# Side-chain replacements in a minibinder against mRNA turnover protein 4

Target, mRNA turnover protein 4 from Anaeramoeba flamelloides: MPRSGRRNKKTIHPFNKTQKKGREAKKKLIDNVQLAVQKYESLWTVKFVNFTSNTQRQLRTQLGDSQIINGKKKVMAYALGKTKEEEIAPGLNIVASTLKLDHGLLATNLKKDEALKIIKNFKGKAFPRCGEIAQKTFVAQQGKTELFTHSMVPYLQKLGLPVILKEGIISLTKDHTICTKGEELSSNDSRLLKLYGKKFSTYSVKPIFYWNKKGKSCGFGEFKGIEKLNSEKN

Starting binder, 77 residues: MSDKENELLTKLAKELMEYNREQGASPLEARISLRMLWIEVYGKMQGLSEEEIQKALAEYEKKAKKLLAKEKAKEKQ

Here is the predicted structure of the unmutated complex.
């Protein structure tokens, strides 16, 4: 009978270090959220679309006197307070309710209109990642190419590109479909698209909810009107 | 709030957060204290009288006691 299972040895790995690191990260996130509420005039819930650490840094630079907080949503919502009685400032329970998986907090001293303009205009081309649905079909054409160096040929072949090196010239032996619109990108597909310089994806930020210390708030899109939930109980 | 008012609130909140840490306050106790700071400081900045502020604090304290009692009951389970 084939033996498929190996009994895992107990590890002496410091379980306390893992738990301590998790508790310290949670505590730090709570402190960051709570301090941002005090430090900044307003707080936005935003939806990040196709963000990287580089795009987040670019957004932060454009916003200036601002802070972006993007951690575990349950922890962030807990820091604000999930109910009218637990919130650290009036209306924050509604902000907490807007924190979904792909959302984050943006604290800023910018005026509402200034911040909204930056948020809505923040977009650009991005390389698609593994697991994304291809937005376009791309076929690498048969024939000579000057995009690559000789040393890349084995790597390109590993990625599935039908390329050869003949007499110092790099050529595709046939047309090769790298991605098809509507289909999920493999790791190899995304790497080939990057090597071909194809930025078929778009990064952007979408406004979800606005709140400020003066008691003004409003939702955007499907969250429009949600700010009134607390006022009906006064 | 003006930039100076935000700086004052931030300074007071940092001091309160550090005090809560030194006293071993629970996360709920810490949030309650931050809310009470908000009621008092923001109330003063909005021109509320001391009597109005104390009334708002007293009303919130009643709710806070209920929240703290519920939290302690969960810890004993």
């Amino acid at each position: 009978m084939p033996r498929s299972g190996r009994r895992n040895k107990k590890t002496i790995h410091p379980f306390n270090k893992t738990q301590k690191k998790g508790r310290e990260a949670k505590k730090k996130l709570i402190d960051n959220v709570q301090l941002a509420v005090q430090k900044y005039e307003s707080l936005w819930t935003v939806k990040f679309v196709n963000f990287t650490s580089n795009t987040q840094r670019q957004l932060r630079t454009q916003l200036g006197d601002s802070q972006i907080i993007n951690g575990k949503k349950k922890v962030m919502a807990y820091a604000l307070g999930k109910t009218k009685e637990e919130e650290i400032a009036p209306g924050l329970n509604i902000v907490a309710s807007t924190l979904k998986l792909d959302h984050g907090l943006l604290a800023t001293n910018l005026k509402k209109d200034e911040a909204l303009k930056i948020i809505k205009n923040f977009k650009g081309k991005a390389f698609p990642r593994c697991g994304e649905i291809a937005q376009k079909t791309f076929v690498a054409q048969q024939g000579k190419t000057e995009l690559f160096t000789h040393s890349m040929v084995p790597y390109l072949q590993k990625l599935g590109l039908p390329v050869i090196l003949k007499e110092g010239i790099i050529s595709l032996t046939k047309d090769h479909t790298i991605c098809t619109k509507g289909e999920e990108l493999s790791s190899n597909d995304s790497r080939l698209l990057k090597l071909y310089g194809k930025k078929f994806s778009t990064y952007s930020v979408k406004p979800i909810f606005y709140w400020n210390k003066k008691g003004k708030s409003c939702g955007f899109g499907e969250f429009k009107g949600i700010e009134k939930l607390n006022s009906e109980k006064n | 709030m003006s930039d100076k008012e935000n700086e004052l609130l931030t300074k007071l909140a940092k001091e309160l957060m550090e005090y809560n840490r030194e006293q071993g306050a629970s996360p709920l106790e810490a949030r309650i204290s931050l809310r009470m700071l908000w009621i008092e400081v923001y109330g003063k900045m909005q021109g509320l009288s001391e009597e109005e502020i104390q009334k708002a604090l007293a009303e919130y304290e009643k709710k806070a006691k209920k929240l703290l009692a519920k939290e302690k009951a969960k810890e004993k389970q």

The binder's first helix lies along the target helix carrying Asp31, Leu35, Gln38 and Lys39. Its second and third helices face the target's acidic Glu85–Glu87 loop, with the second also reaching Tyr78, Ile88–Pro90 and Lys213. All structures and outcomes are computed predictions, not measurements.

## 1. p.Thr10Val

On this prediction, p.Thr10Val would leave binding about the same. The binder's Thr10 hydrogen-bonds to the backbone of target Gln38 and Lys39. Valine, similar in shape but without a hydroxyl, packs against both instead, perhaps an even trade. The starting binder remains the running best.

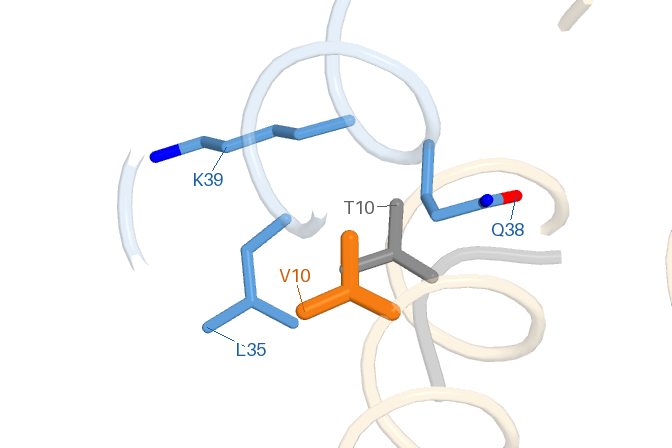
The p.Thr10Val replacement beside target Leu35, Gln38 and Lys39, with the old side chain gray, the new one orange and target residues blue. Only one of the repeated predictions is pictured each time, with dashes for its possible hydrogen bonds; the discussion ignores those that don't recur across predictions.

## 2. p.Trp38Tyr

In the model, p.Trp38Tyr makes binding much weaker. Tryptophan, on the second helix, rests against target Ala89, Pro90, Trp211 and Lys213. Tyrosine yields no reliable binding arrangement, suggesting that its smaller ring cannot cover this largely nonpolar patch.

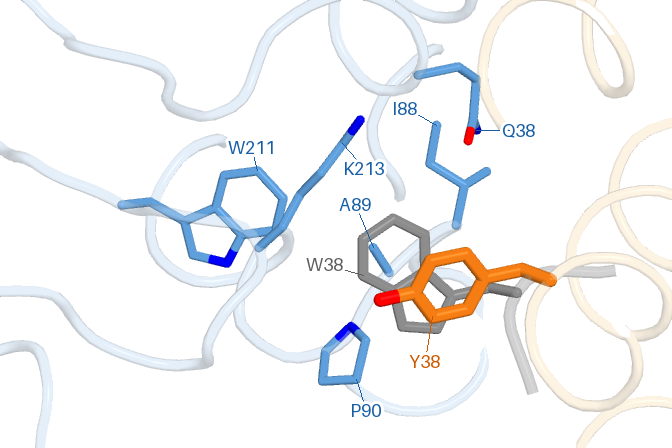
The p.Trp38Tyr replacement, overlaid on the earlier pose, with target Ala89, Pro90, Trp211 and Lys213.

## 3. p.Gln46Met

With p.Gln46Met, the predicted complex seems more loosely bound. Neither side chain at this second-helix position holds a lasting target contact. Elsewhere, binder Arg35 gains packing against target Ala89, but the contacts do not explain the decline.

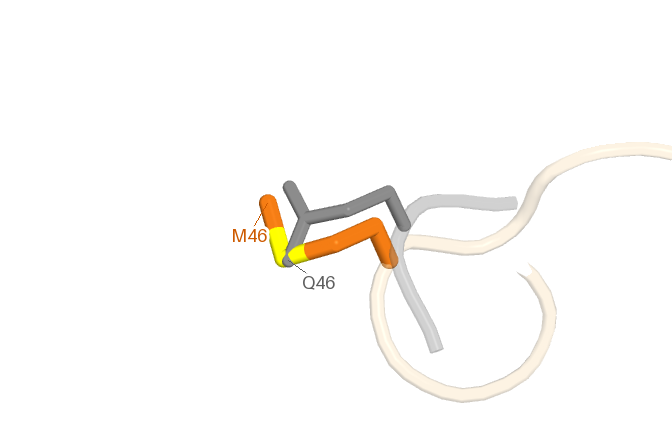
The p.Gln46Met replacement, with no target residue near enough to draw.

## 4. p.Met17Ile

With p.Met17Ile in place, the binder is predicted to underperform the running best. Both residues pack against target Asp31 and Leu35, but binder Lys14 loses Leu35 and Thr10 loses its bond to Gln38. Branched isoleucine may seat the first helix less well than flexible methionine.

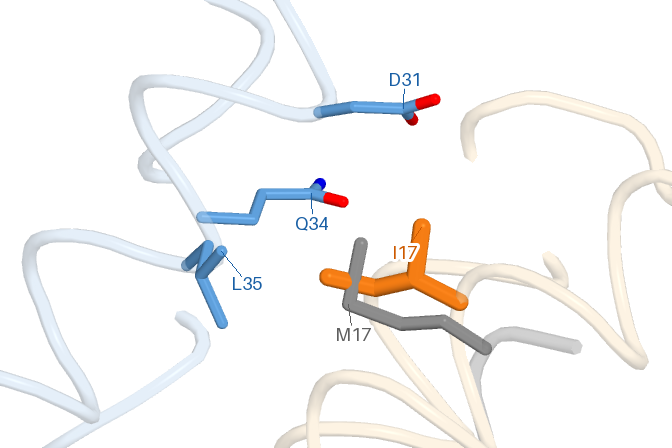
The p.Met17Ile replacement with target Asp31, Gln34 and Leu35.

## 5. p.Leu67Glu

The p.Leu67Glu change seems to hurt predicted binding badly. Leucine, on the third helix, lies against target Glu85 and Glu86. Glutamate leaves the binder's placement uncertain, probably because it brings negative charge to an already acidic loop.

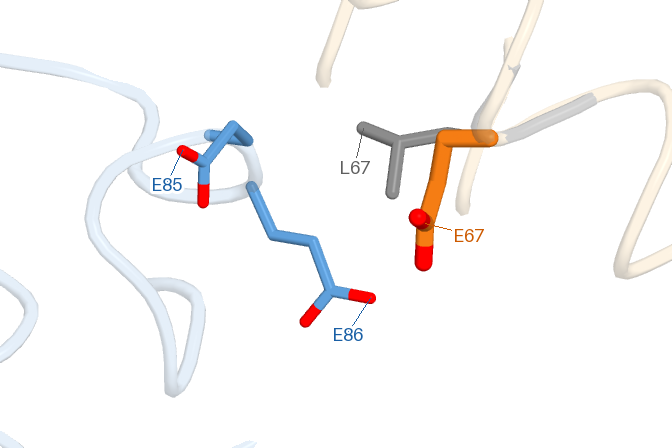
The p.Leu67Glu replacement, overlaid on the earlier pose, with target Glu85 and Glu86.

## 6. p.Leu37Met

On this prediction, p.Leu37Met would make binding stronger. Leucine, on the second helix, has no persistent target contact, whereas the longer methionine just grazes target Gln38. Binder Thr10 loses some contact with Gln38 and Lys39, and Arg21 no longer sits close to the like-charged target Lys27. These small shifts leave the cause unclear. This design becomes the running best.

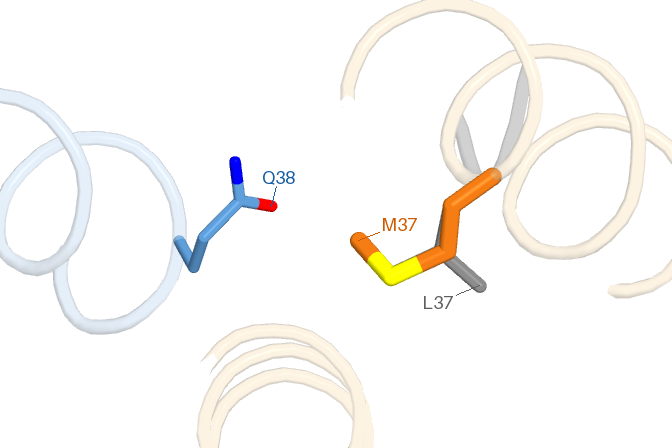
The p.Leu37Met replacement beside target Gln38.

## 7. p.Arg35Gln

The p.Arg35Gln replacement makes computed binding far weaker. Arginine, on the second helix, forms a salt bridge and a backbone hydrogen bond with target Glu87 while packing against Ile88 and Pro90. Shorter, neutral glutamine gives no dependable pose, suggesting that charge and reach both matter.

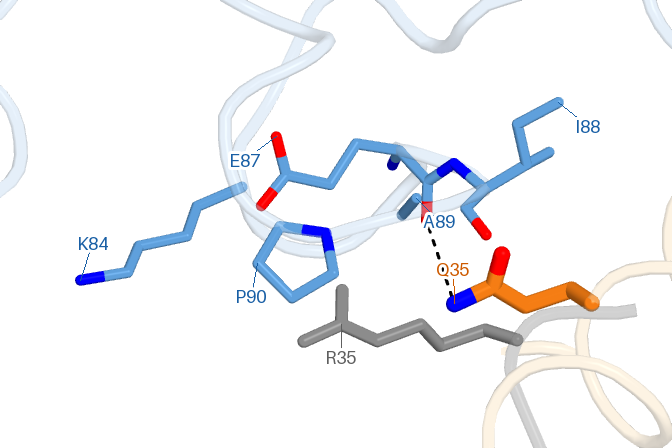
The p.Arg35Gln replacement with target Glu87, Ile88 and Pro90.

## 8. p.Lys14His

With p.Lys14His, the modelled complex seems much more loosely bound. Lysine, on the first helix, packs against target Leu35, and with histidine the binder cannot be placed reliably. A rigid ring may substitute poorly for lysine's flexible, charged chain, though this contact hardly explains so large a loss.

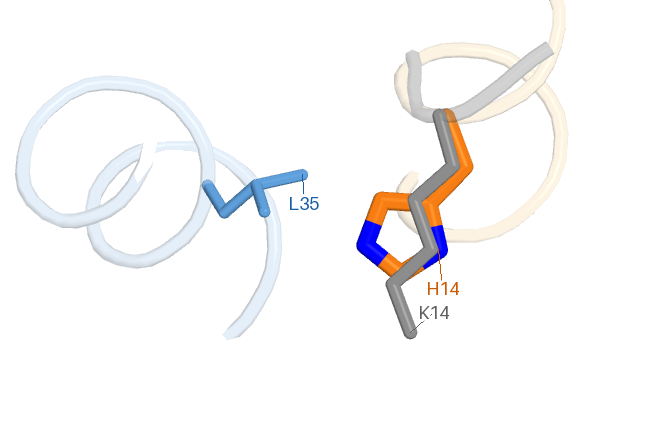
The p.Lys14His replacement beside target Leu35.

## 9. p.Arg21Lys

With p.Arg21Lys in place, the binder is expected to fall short of the running best. Lysine preserves the first helix's salt bridge to target Asp31, but binder Arg35 loses both its salt bridge and its hydrogen bond to target Glu87. Lysine's shorter reach may shift the binder slightly.

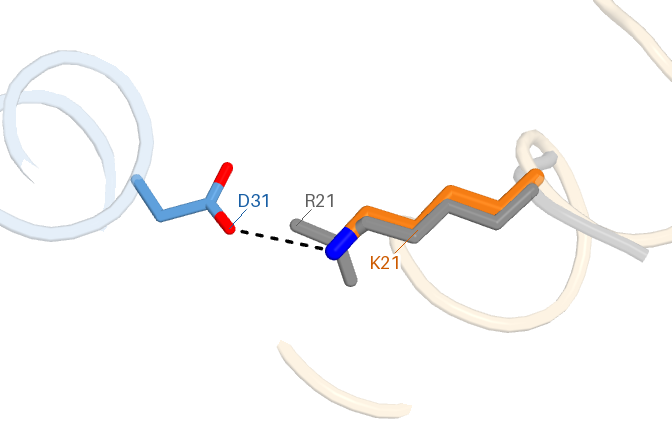
The p.Arg21Lys replacement beside target Asp31.

## 10. p.Asn6Ala

The p.Asn6Ala change seems to weaken predicted binding. Asparagine, early in the first helix, packs against target Lys39 and hydrogen-bonds to Lys213, while alanine only brushes Lys39. Binder Met1 and Thr10 also lose hydrogen bonds to target Glu41 and Lys39, so the amide may position this end of the helix.

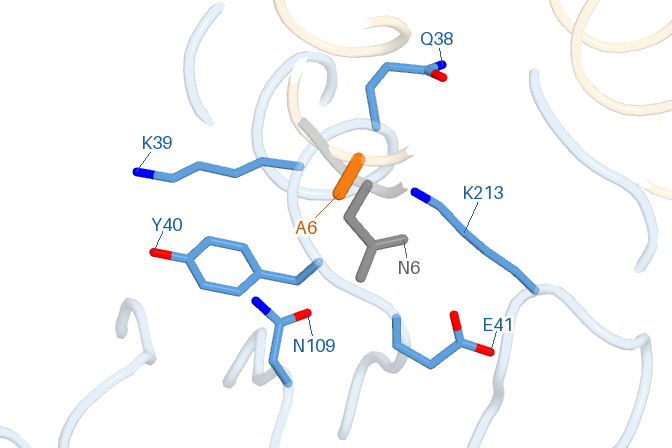
The p.Asn6Ala replacement with target Lys39, Glu41 and Lys213.

## 11. p.Leu9Trp

On this prediction, p.Leu9Trp would make binding weaker. Leucine, on the first helix, packs against target Gln38. Tryptophan hydrogen-bonds to it instead, while binder Thr10 loses its bond to the target's Lys39 backbone. The ring may disturb the local fit.

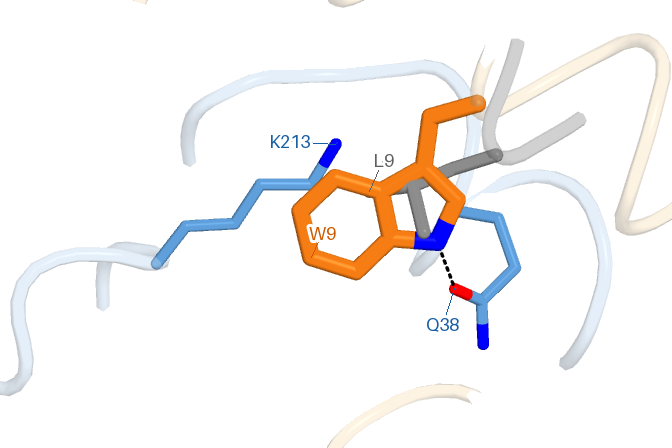
The p.Leu9Trp replacement with target Gln38 and Lys213.

## 12. p.Trp38Glu

The p.Trp38Glu replacement makes modelled binding far weaker. In the running best, tryptophan covers target Gln38, Ala89, Pro90 and Lys213. Glutamate produces no credible docking, and any attraction to Lys213 apparently cannot replace the broad ring.

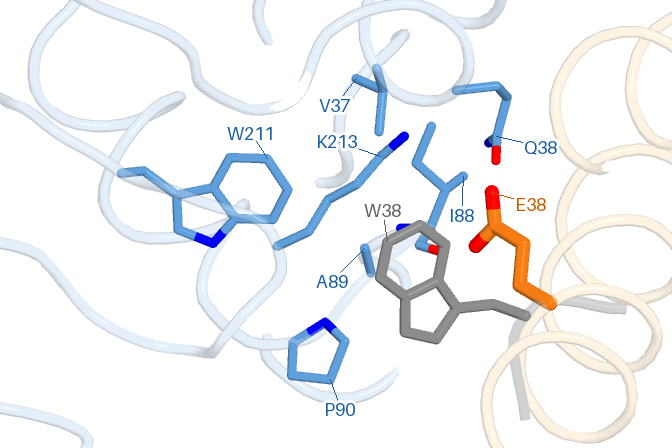
The p.Trp38Glu replacement, overlaid on the earlier pose, with target Gln38, Ala89, Pro90 and Lys213.

## 13. p.Asn6Ser

With p.Asn6Ser, the computed complex seems far more loosely bound. Serine hydrogen-bonds to the target's Lys39 backbone but gives up asparagine's bond to Lys213. Binder Met1 and Thr10 lose the same bonds as with alanine. Both small residues probably lack the necessary reach, although the contacts do not show why serine fares worse.

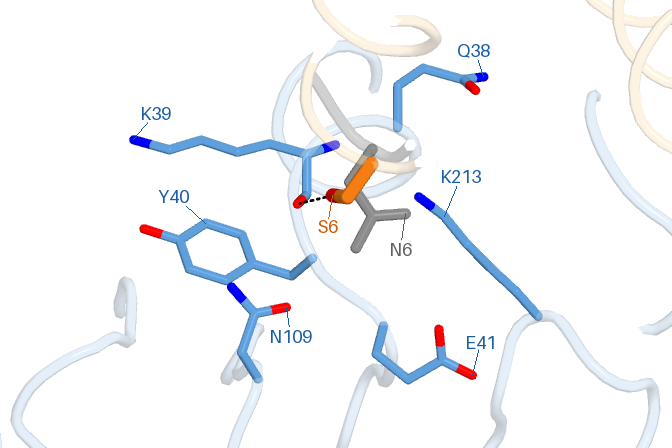
The p.Asn6Ser replacement with target Lys39, Glu41 and Lys213.

## 14. p.Arg31Glu

With p.Arg31Glu in place, the binder is predicted to trail the running best by a wide margin. Arginine, on the second helix, hydrogen-bonds to target Tyr78 and packs against it and Ile88. No settled pose emerges with glutamate, which is shorter and may be repelled by target Glu86 and Glu87.

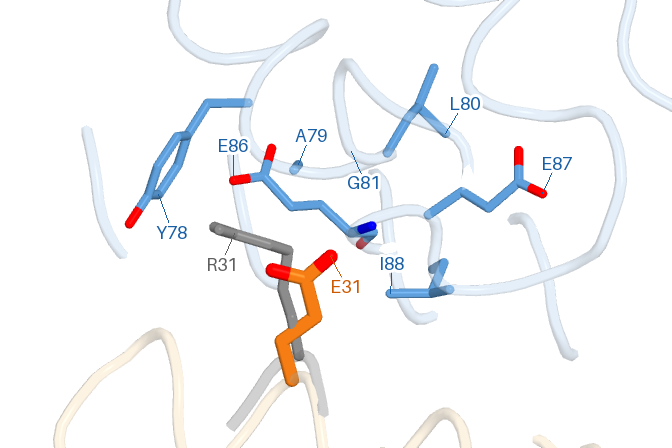
The p.Arg31Glu replacement, overlaid on the earlier pose, with target Tyr78, Glu86, Glu87 and Ile88.

## 15. p.Trp38Ala

The p.Trp38Ala change seems to damage predicted binding severely. Alanine removes the ring that spans target Gln38, Ala89, Pro90 and Lys213, and the binder's position becomes uncertain. Together with tyrosine and glutamate, this suggests a need for tryptophan's full surface.

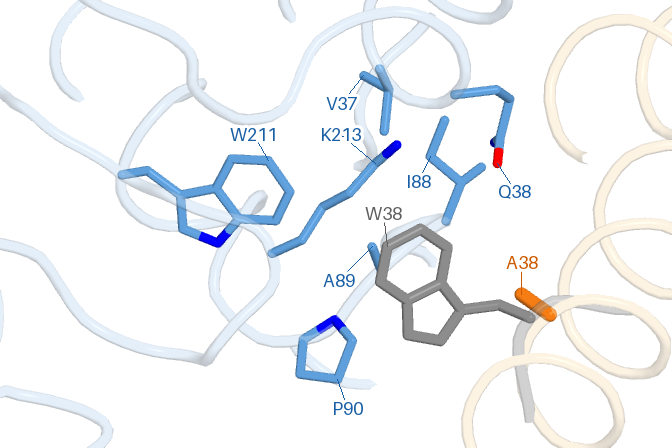
The p.Trp38Ala replacement, overlaid on the earlier pose, with target Gln38, Ala89, Pro90 and Lys213.

## 16. p.Arg35Tyr

On this prediction, p.Arg35Tyr would make binding much weaker. Tyrosine offers bulk for target Ile88 and Pro90 but cannot reproduce arginine's salt bridge to Glu87, and no trustworthy arrangement results. As with glutamine, the missing positive charge is a likely cause.

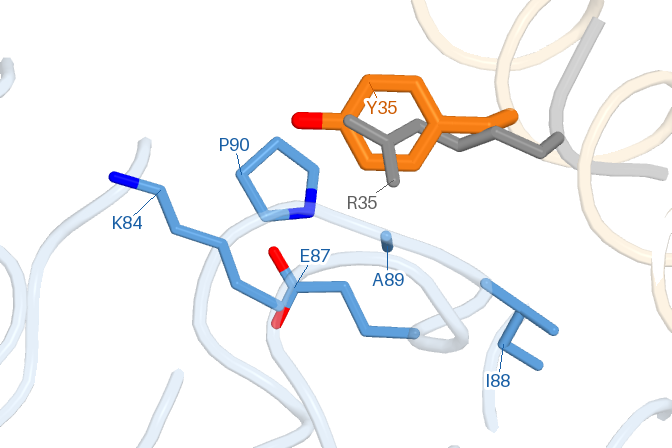
The p.Arg35Tyr replacement with target Glu87, Ile88 and Pro90.

## 17. p.Leu9His

In the model, p.Leu9His makes binding weaker. Leucine's packing against target Gln38 gives way to glancing contacts with Gln38 and Lys213. Binder Thr10 again loses its bond to target Lys39, and Lys63 loses target Glu85. Both rings tried here appear to fit less well than leucine.

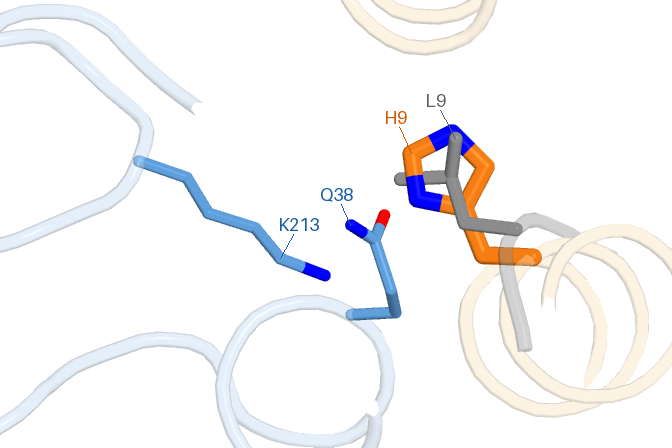
The p.Leu9His replacement with target Gln38 and Lys213.

## 18. p.Thr10Val

With p.Thr10Val, now alongside Met37, the predicted complex seems more tightly bound. Valine exchanges threonine's hydrogen bond to the target's Lys39 backbone for packing against Gln38 and Lys39, and binder Met17 shifts from target Asp31 to Gln34. With Met37 present, threonine has already lost its bond to Gln38, so the exchange may cost less than in design 1. This design becomes the running best.

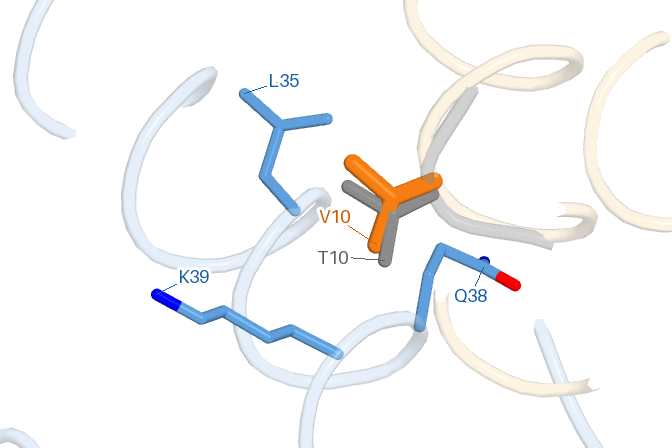
The p.Thr10Val replacement with target Leu35, Gln38 and Lys39.

## What the target wants from a binder

The best design overall carries p.Thr10Val + p.Leu37Met. It is predicted to bind far better than the starting binder, with a confidently modelled interface.

Final binder: MSDKENELLVKLAKELMEYNREQGASPLEARISLRMMWIEVYGKMQGLSEEEIQKALAEYEKKAKKLLAKEKAKEKQ

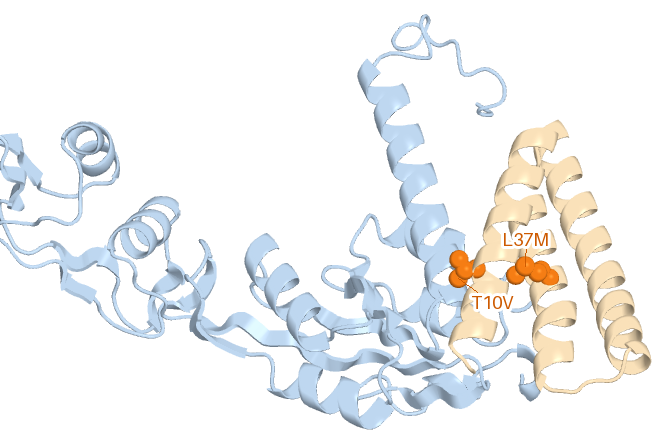
The whole final complex, with the target pale blue, the binder pale orange and the p.Thr10Val + p.Leu37Met side chains as orange spheres.

The predictions favor a second helix that lays Trp38 across target Ala89, Pro90 and Lys213 and supplies two long, positive side chains: Arg31 toward target Tyr78 and Ile88, and Arg35 toward Glu87. On the third helix, they favor nonpolar Leu67 against target Glu85 and Glu86.

On the first helix, they favor Asn6 for hydrogen bonding to target Lys213, flexible Lys14 and Met17 against Leu35, and Arg21 opposite Asp31. Around target Gln38 they prefer nonpolar Leu9, Val10 and Met37, with valine helping only once Met37 is present.

The predictions disfavor acidic residues facing the target's glutamate loop, smaller side chains at binder positions 6 and 38, neutral ones at 35, and rings at 9 and 14. Even conservative replacements at 17 and 21, and methionine at 46 away from the interface, weaken computed binding.